The target is a Knr4/Smi1-like domain-containing protein from Rhizobium.

Target sequence: MTTLDAILRSGRVESFGKATSAALERLVNEHGVYLSQDYIHFLTRCNGLRTTFDFDGVKQLGLSMALADINTFYGVENGRDYADLLTIIPKMDASGRELLDFAPPIAVGGDFCTFVEITEGSRVGEIMYTDGEMYWGYFEEADTDWTNTPDALISTFIEHGFFMPIAPSFNALLEMYGKLV

Starting minibinder: GLEYLEELNKILLDIVFDNKDKLYTEEDYEALEKKLMDAAKKFLARVKDKIDDTFKHQIINMAKMFIRVVRRR

Folding the sequences together gives this model.
Amino acid sequence: MTTLDAILRSGRVESFGKATSAALERLVNEHGVYLSQDYIHFLTRCNGLRTTFDFDGVKQLGLSMALADINTFYGVENGRDYADLLTIIPKMDASGRELLDFAPPIAVGGDFCTFVEITEGSRVGEIMYTDGEMYWGYFEEADTDWTNTPDALISTFIEHGFFMPIAPSFNALLEMYGKLV
Amino acid sequence: GLEYLEELNKILLDIVFDNKDKLYTEEDYEALEKKLMDAAKKFLARVKDKIDDTFKHQIINMAKMFIRVVRRR
Repeated sequence: MTTLDAILRSGRVESFGKATSAALERLVNEHGVYLSQDYIHFLTRCNGLRTTFDFDGVKQLGLSMALADINTFYGVENGRDYADLLTIIPKMDASGRELLDFAPPIAVGGDFCTFVEITEGSRVGEIMYTDGEMYWGYFEEADTDWTNTPDALISTFIEHGFFMPIAPSFNALLEMYGKLV
Repeated sequence: GLEYLEELNKILLDIVFDNKDKLYTEEDYEALEKKLMDAAKKFLARVKDKIDDTFKHQIINMAKMFIRVVRRR
């Protein structure tokens, strides 16, 4: 039984069907957003999750507290506006839209604190936890030189605390989360 | 770098777990939040000469994240 199968059978999550190729293509065609193969594979199995969470599990297993904050894994055209990238990405403030080129969202916690997966540069696959007000709203580092390499941008965002490294890959994030449900 | 954040995560989790059943008033929450921030600042002081500057903000931001999650839960 895979980790994802165990999560889906746990009784602790709500799955939103399976993503269609057409929905994934609309994300690229309408917004220029490219997702990792690991996340796309997840989407073809369950197209997002609504989750519940246990404080004691995080403590007992020594996992990142950020996992406690997850309430939704995003999907694409899944019938849940709050969990649908095609609905939420258009609402992103223009000032931070270049983030979508190398750090698209994959999950969200409270106050829109957002988990992103790095898709460009030397840190491809890494999961970062971000300030949701800054990710989705006005991007306060407006002096950011978006012509810098993804690696330079990512290093700056880690240094300033906008990106907090959580997991080395999407599948590693799922393995950690699977231990909680 | 990540090993220091993992160590701090365990320290802050212990503080939250030791206090989570004692949070009745706003003053209780404020006291826990101070404990979390003080622990992060103490940790930073202990490791600041051993870590890259890129990780110094992460130590404080981890405490802020803990405070945020505690307030929401």

Every structure here, like every gain or loss in binding, comes from computation, not from experiment.

We begin with V16Q and T54K. The binder's Val16, in helix 1, rests on target Phe55, and its Thr54, in helix 3, lies against target Glu159. Predicted binding is reduced relative to the starting design, our parent. The mutant cannot be placed reliably, so its contacts are unknown. Glutamine may be too polar for the aromatic ring, and a lysine near Glu159 evidently does not rescue the pair.

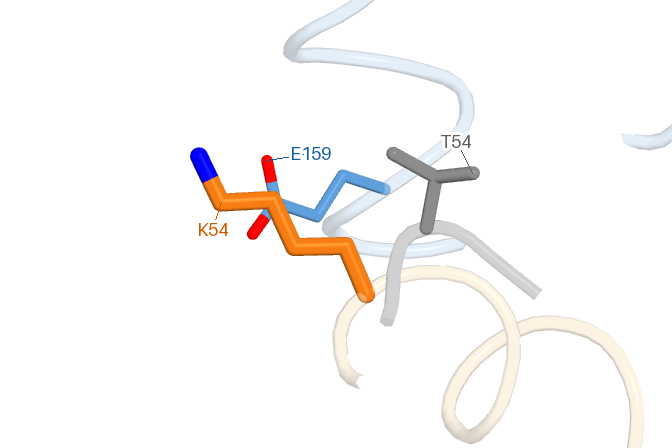
T54K near target Glu159, overlaid on the parent's pose, with the old side chain gray, the new one orange and target residues blue. The close-ups each come from a single predicted structure, whose polar contacts are dashed; the description keeps to bonds found in a majority of the models.

Next come F17L and R68N. In the binder, Phe17 of helix 1 leans on target Lys59, and Arg68 of helix 3 on target Cys113. This mutant is much less likely to bind, by the model, and its position is uncertain. Both side chains shrink, and one loses its charge, so they may no longer reach across the interface.

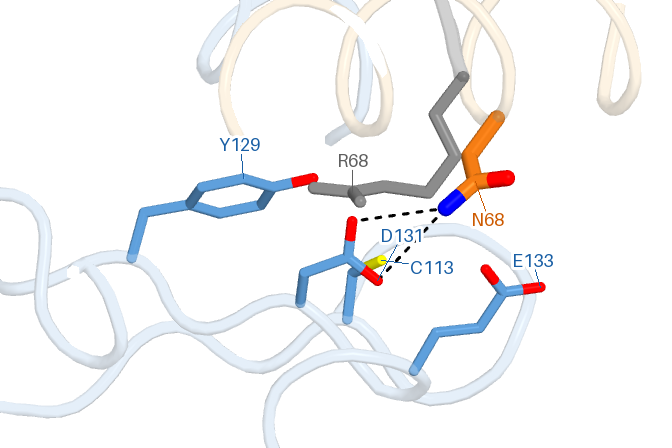
R68N with target Cys113, Tyr129, Asp131 and Glu133.

Now consider Q58F with R73L. The binder's Gln58 hydrogen-bonds to the backbone of target Ile158 and Phe163 and touches Gly161; its terminal Arg73 lies on target Phe53 and Phe55. The modelled interface deteriorates, leaving no dependable pose. Phenylalanine's side chain cannot make those hydrogen bonds, which is one plausible cost.

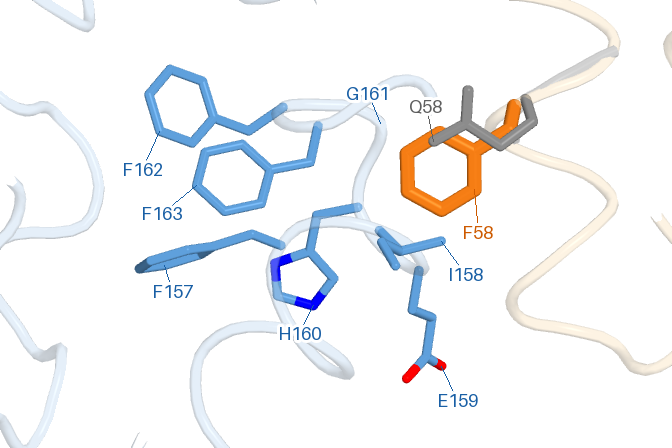
Q58F, overlaid on the parent's pose, beside target residues Phe157 to Phe163.

T54G and H57K both fall in helix 3, where Thr54 contacts target Glu159 and His57 only grazes target Glu159, His160 and Gly161. Predicted binding is improved, and this mutant becomes the parent. Gly54 merely brushes that same stretch and Lys57 has no consistent partner, but the binder's Leu13 now reaches target Met65. Trimming side-chain bulk beside this stretch might let the binder settle better, though the contacts do not establish why it gains or which mutation matters.

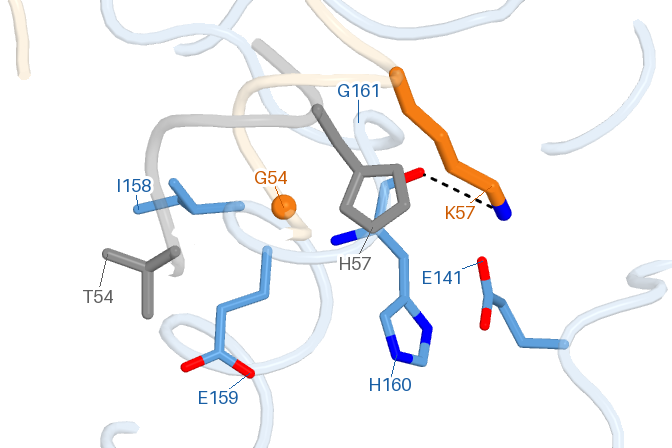
T54G and H57K with target Glu141 and Ile158 to Gly161.

Into this parent go N61Y and V69L. The binder's Asn61 has no lasting contact here, while its Val69 nestles among target Phe55, Met65, Ala68 and Asp69. The modelled interface deteriorates sharply, and no trustworthy pose emerges. Both replacements are larger, so crowding along helix 3 is a reasonable guess.

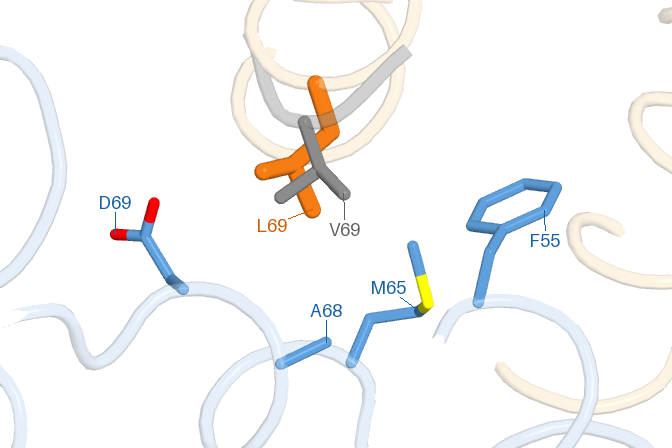
V69L among target Phe55, Met65, Ala68 and Asp69.

R68E and R72Q change neighboring turns of helix 3. Both arginines form salt bridges with target Asp69. Arg68 also lies against target Gly110 and Asp111, hydrogen-bonding to the Gly110 backbone and to Tyr129. Predicted binding is greatly reduced, with no credible placement. The likely trouble is electrostatic: positive charges leave an acidic patch, and a negative one arrives.

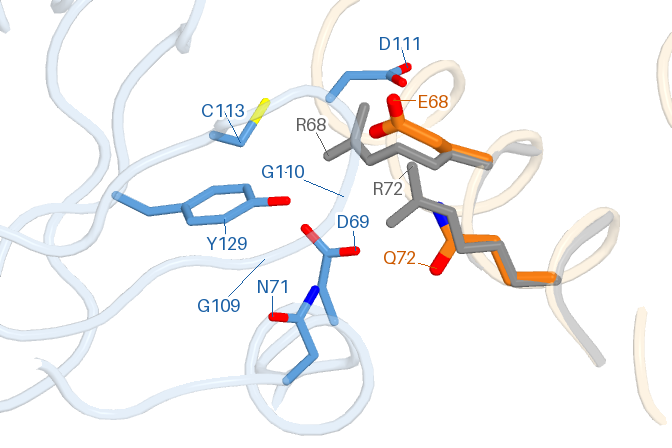
R68E and R72Q, overlaid on the parent's pose, with target Asp69, Gly110, Asp111 and Tyr129.

Take L5K with K57R. Leu5, early in the binder's first helix, sits on target Met164, and Lys57 has no regular partner. By the model, the mutant is less likely to bind. Lys5 still touches Met164, and Arg57 gains a salt bridge to target Glu141. However, the binder's Asn9 loses its hydrogen bonds to the target backbone, and its Leu13 leaves target Lys59. The new bridge apparently cannot make up for a loosened helix 1.

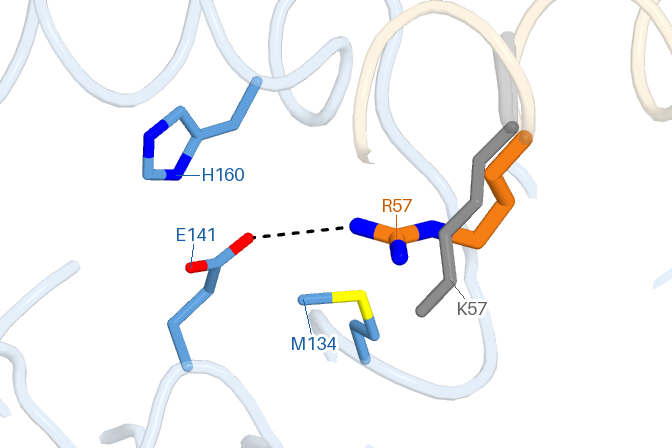
K57R, with the parent overlaid on the mutant's pose, near target Met134, Glu141 and His160.

Staying in helix 1, we have D14S and V16H. Asp14 pairs with the charge of target Lys59, and Val16 contacts target Phe55. Predicted binding is reduced by a wide margin, and the pose is unresolved. Serine cannot keep the salt bridge, and histidine, like glutamine earlier, may be too polar for valine's place.

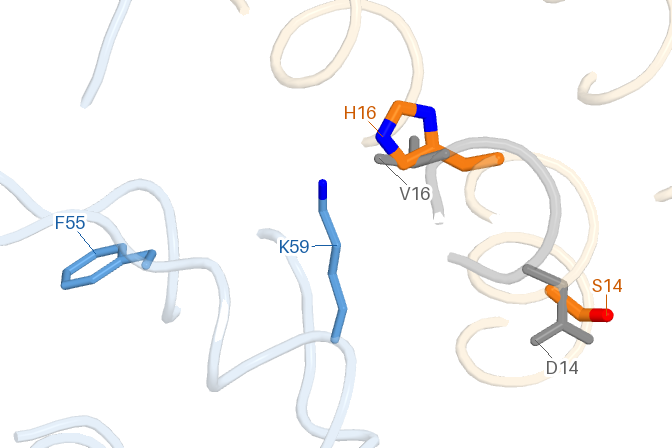
D14S and V16H with target Phe55 and Lys59.

R68N and R72S return us to the binder arginines that bridge to target Asp69, with Arg68 also engaging target Gly110, Asp111 and Tyr129. The modelled interface deteriorates. There is a pose to inspect this time, and Asn68 and Ser72 only skim the patch. Far away, the binder's Leu2 also slips off target Pro165. Short, neutral side chains seem to lack the reach and charge this site rewards.

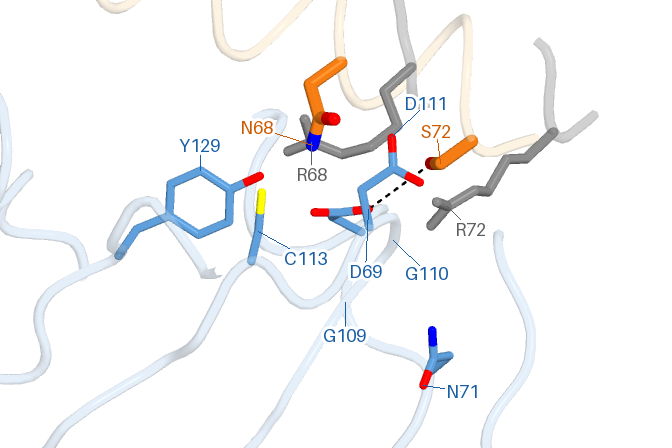
R68N and R72S facing target Asp69, Gly110, Asp111, Cys113 and Tyr129.

What about F66Y with R73K? The binder's Phe66 rests on target Met65, while Arg73 lies on target Phe55 and hydrogen-bonds to the backbone of target Phe53 and Ala68. The mutant is far less likely to bind, by the model, and has no reliable pose. Conservative as these mutations look, tyrosine may push a hydroxyl into nonpolar surroundings, and lysine lacks arginine's broad, flat hydrogen-bonding group.

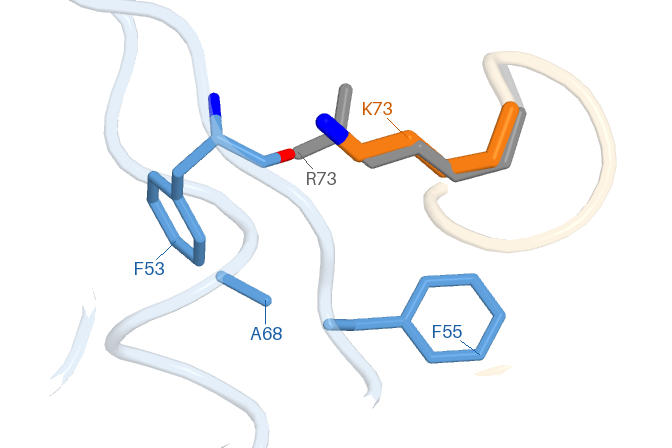
R73K, overlaid on the parent's pose, with target Phe53, Phe55 and Ala68.

G54S and F55M alter the start of helix 3. The binder's Gly54 brushes target Glu159 to Gly161, and its Phe55 just reaches Glu159. Predicted binding is essentially unchanged, so the parent stays. Neither new residue holds a contact, and the binder shifts. Its Lys57 finds a salt bridge with target Glu159, while its Leu2, Leu13 and Gln58 each give up a contact. The gains and losses may simply cancel.

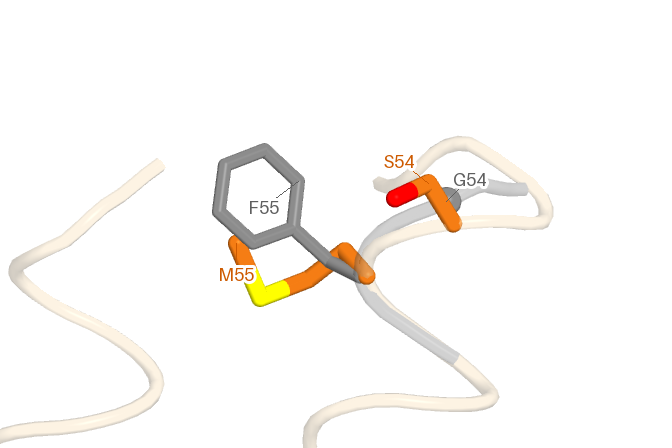
G54S and F55M, with the parent overlaid on the mutant's pose and no target residue near enough to show.

F17L and F66A each replace a binder ring. Phe17 spans target Phe55, Asp56 and Lys59, and Phe66 meets target Met65. Here predicted binding is reduced. Leu17 keeps only Lys59, while Ala66 still touches Met65. Smaller side chains presumably cover less surface, which would also fit the earlier mutant carrying F17L.

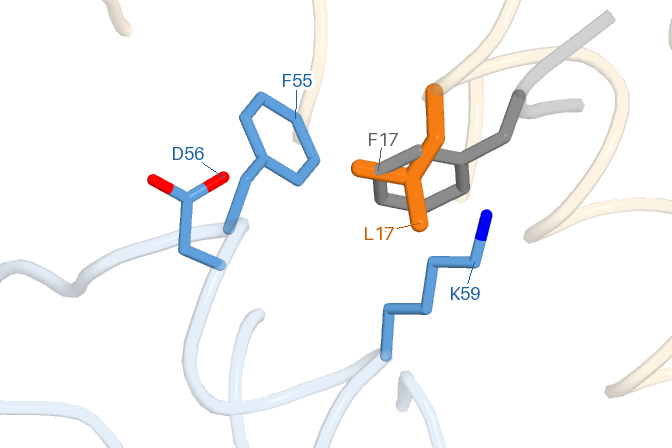
F17L beside target Phe55, Asp56 and Lys59.

We turn to N9K and L13D, one helical turn apart. Asn9 hydrogen-bonds to the backbone of target Leu63 and Met65, and Leu13 fits against target Val58, Lys59 and Met65. The modelled interface deteriorates. Lys9 finds no stable partner, Asp13 hardly meets the target, and the binder's Phe17 loses target Phe55 and Asp56. Probably lysine is a poor match for that backbone, and aspartate for a largely nonpolar spot.

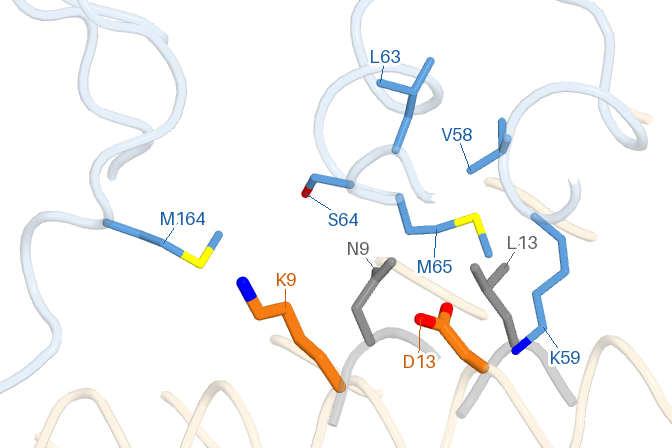
N9K and L13D with target Val58, Lys59, Leu63, Ser64 and Met65.

L13F and R68F put a ring on each contacting helix. They replace the leucine against target Val58, Lys59 and Met65, and the arginine bonded to target Asp69, Gly110 and Tyr129. By the model, binding becomes much less likely, and the mutant cannot be positioned with confidence. Phenylalanine offers none of Arg68's polar bonds and may be too bulky at position 13.

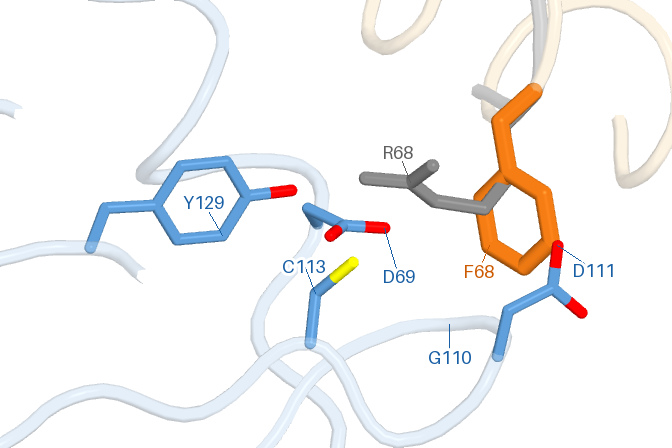
R68F, overlaid on the parent's pose, with target Asp69, Gly110, Asp111 and Tyr129.

Then come K20S and R68K. Lys20, in the loop after helix 1, lies on target Phe55 and bridges to Asp56; Arg68 holds its network around target Asp69. Predicted binding is reduced. The pose shifts, Ser20 has no steady contact, and Lys68 pairs with target Asp131 instead. Positive charge alone seems insufficient to reproduce arginine's network, although the lost Lys20 bridge may contribute too.

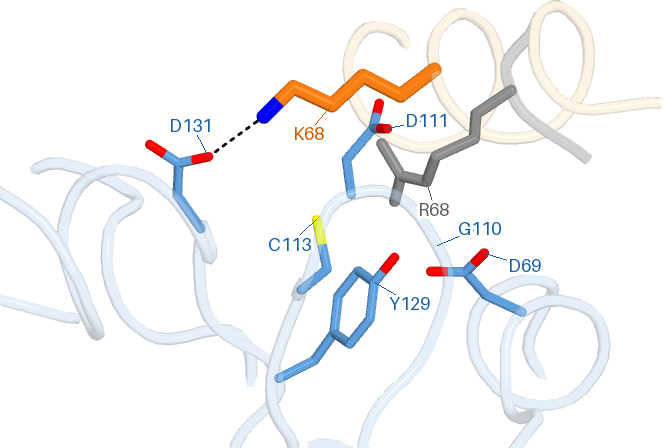
R68K with target Asp69, Gly110, Asp111, Tyr129 and Asp131.

In L2F with F55L, the binder's Leu2 starts out against target Pro165, and its Phe55 at the fringe of target Glu159. The mutant is less likely to bind, by the model. Phe2 scarcely reaches the proline, and Leu55 has no persistent contact. As the binder moves, its Leu13 leaves target Met65 and its own Met65 leaves target Ala66. Both mutants at position 55 shift, hinting that this ring helps set the pose.

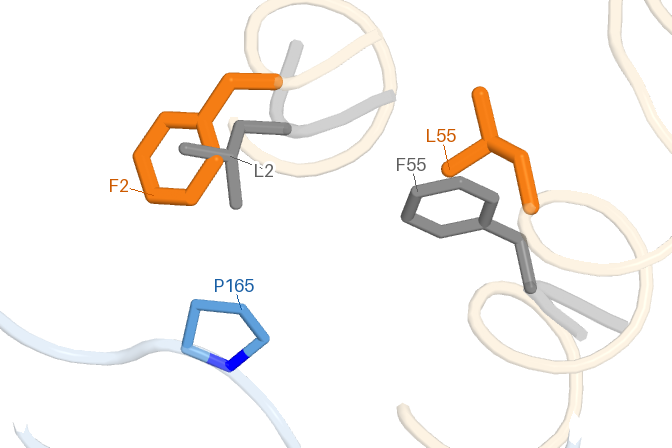
Target Pro165 in a close-up of the L2F, F55L mutant.

Next are L13K and M65Y. The binder's Leu13 and Met65 both contact target Met65, with Leu13 also on target Val58 and Lys59, and the binder's methionine also on target Ala66. The modelled interface deteriorates severely, giving no convincing pose. A charge and a rigid ring probably fit badly around the target's methionine.

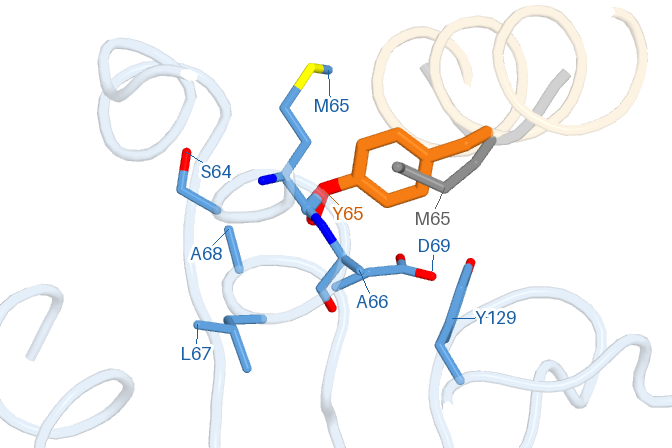
M65Y with target Ser64 to Asp69 and Tyr129.

Now take N9D and Q58R. The binder's Asn9 bonds to the backbone of target Leu63 and Met65, while its Gln58, in this parent, just rests on target Gly161. Predicted binding is greatly improved, and the mutant becomes the parent. Asp9 keeps the bond to Met65. Arg58 stays on Gly161, hydrogen-bonds to the backbone of target Tyr129 and Gly161, and forms a salt bridge with target Asp131. The binder's Asn61 also reaches Asp131, and its Arg73 bridges to target Asp56, though its Leu13 leaves target Lys59. Arginine's length and charge offer an appealing explanation, but neither mutation is tested alone.

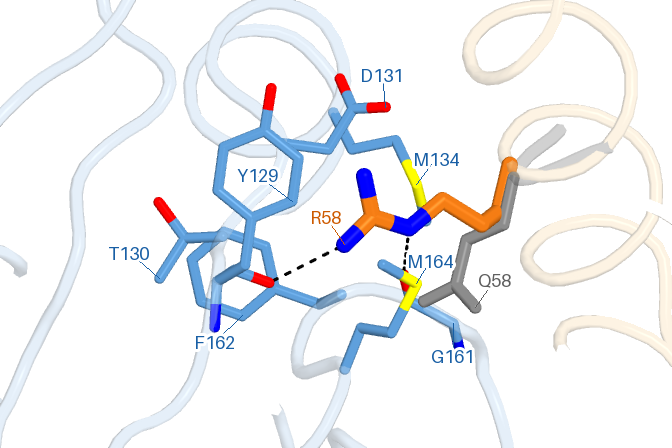
Q58R, with the parent overlaid on the mutant's pose, near target Tyr129, Asp131 and Gly161.

That mutant is the best design overall. It carries N9D, T54G, H57K and Q58R, and is far more likely to bind than the start, by the model, with a confidently predicted interface.

Final sequence: GLEYLEELDKILLDIVFDNKDKLYTEEDYEALEKKLMDAAKKFLARVKDKIDDGFKKRIINMAKMFIRVVRRR

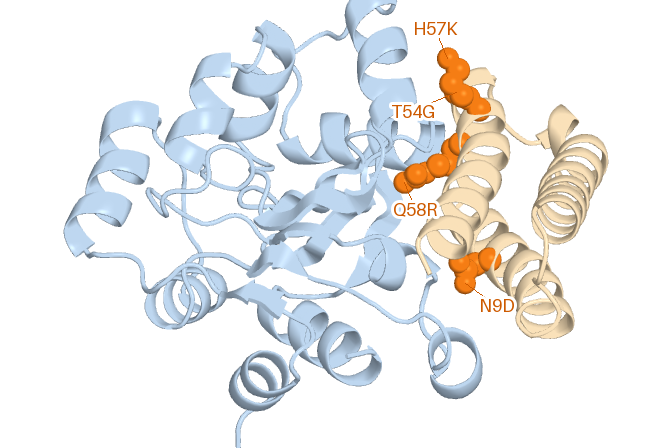
The final complex, with the target pale blue, the binder pale orange and the side chains that differ from the start as orange spheres.

So what does this target want? Since mutations always come in pairs, preferences at single positions are inferences. The predictions favor a nonpolar center over target Phe55, Val58 and Met65, supplied by the binder's Leu13, Val16, Phe17, Met65, Phe66 and Val69, with Leu2 and Leu5 covering target Pro165 and Met164. Around that center, they favor complementary charges: binder Arg58 toward target Asp131, Arg68 and Arg72 at the acidic patch around target Asp69, Lys20 and Arg73 toward target Asp56, and Asp14 toward target Lys59. Binder position 9 appears to suit a short hydrogen-bond acceptor facing the target backbone, and position 54 a small residue.

The predictions argue against putting polar or charged groups in the nonpolar center, enlarging its side chains, or shrinking its rings. They also disfavor replacing the binder's Arg68, even with lysine, and accepting a new salt bridge at the edge at the expense of the contacts along helix 1.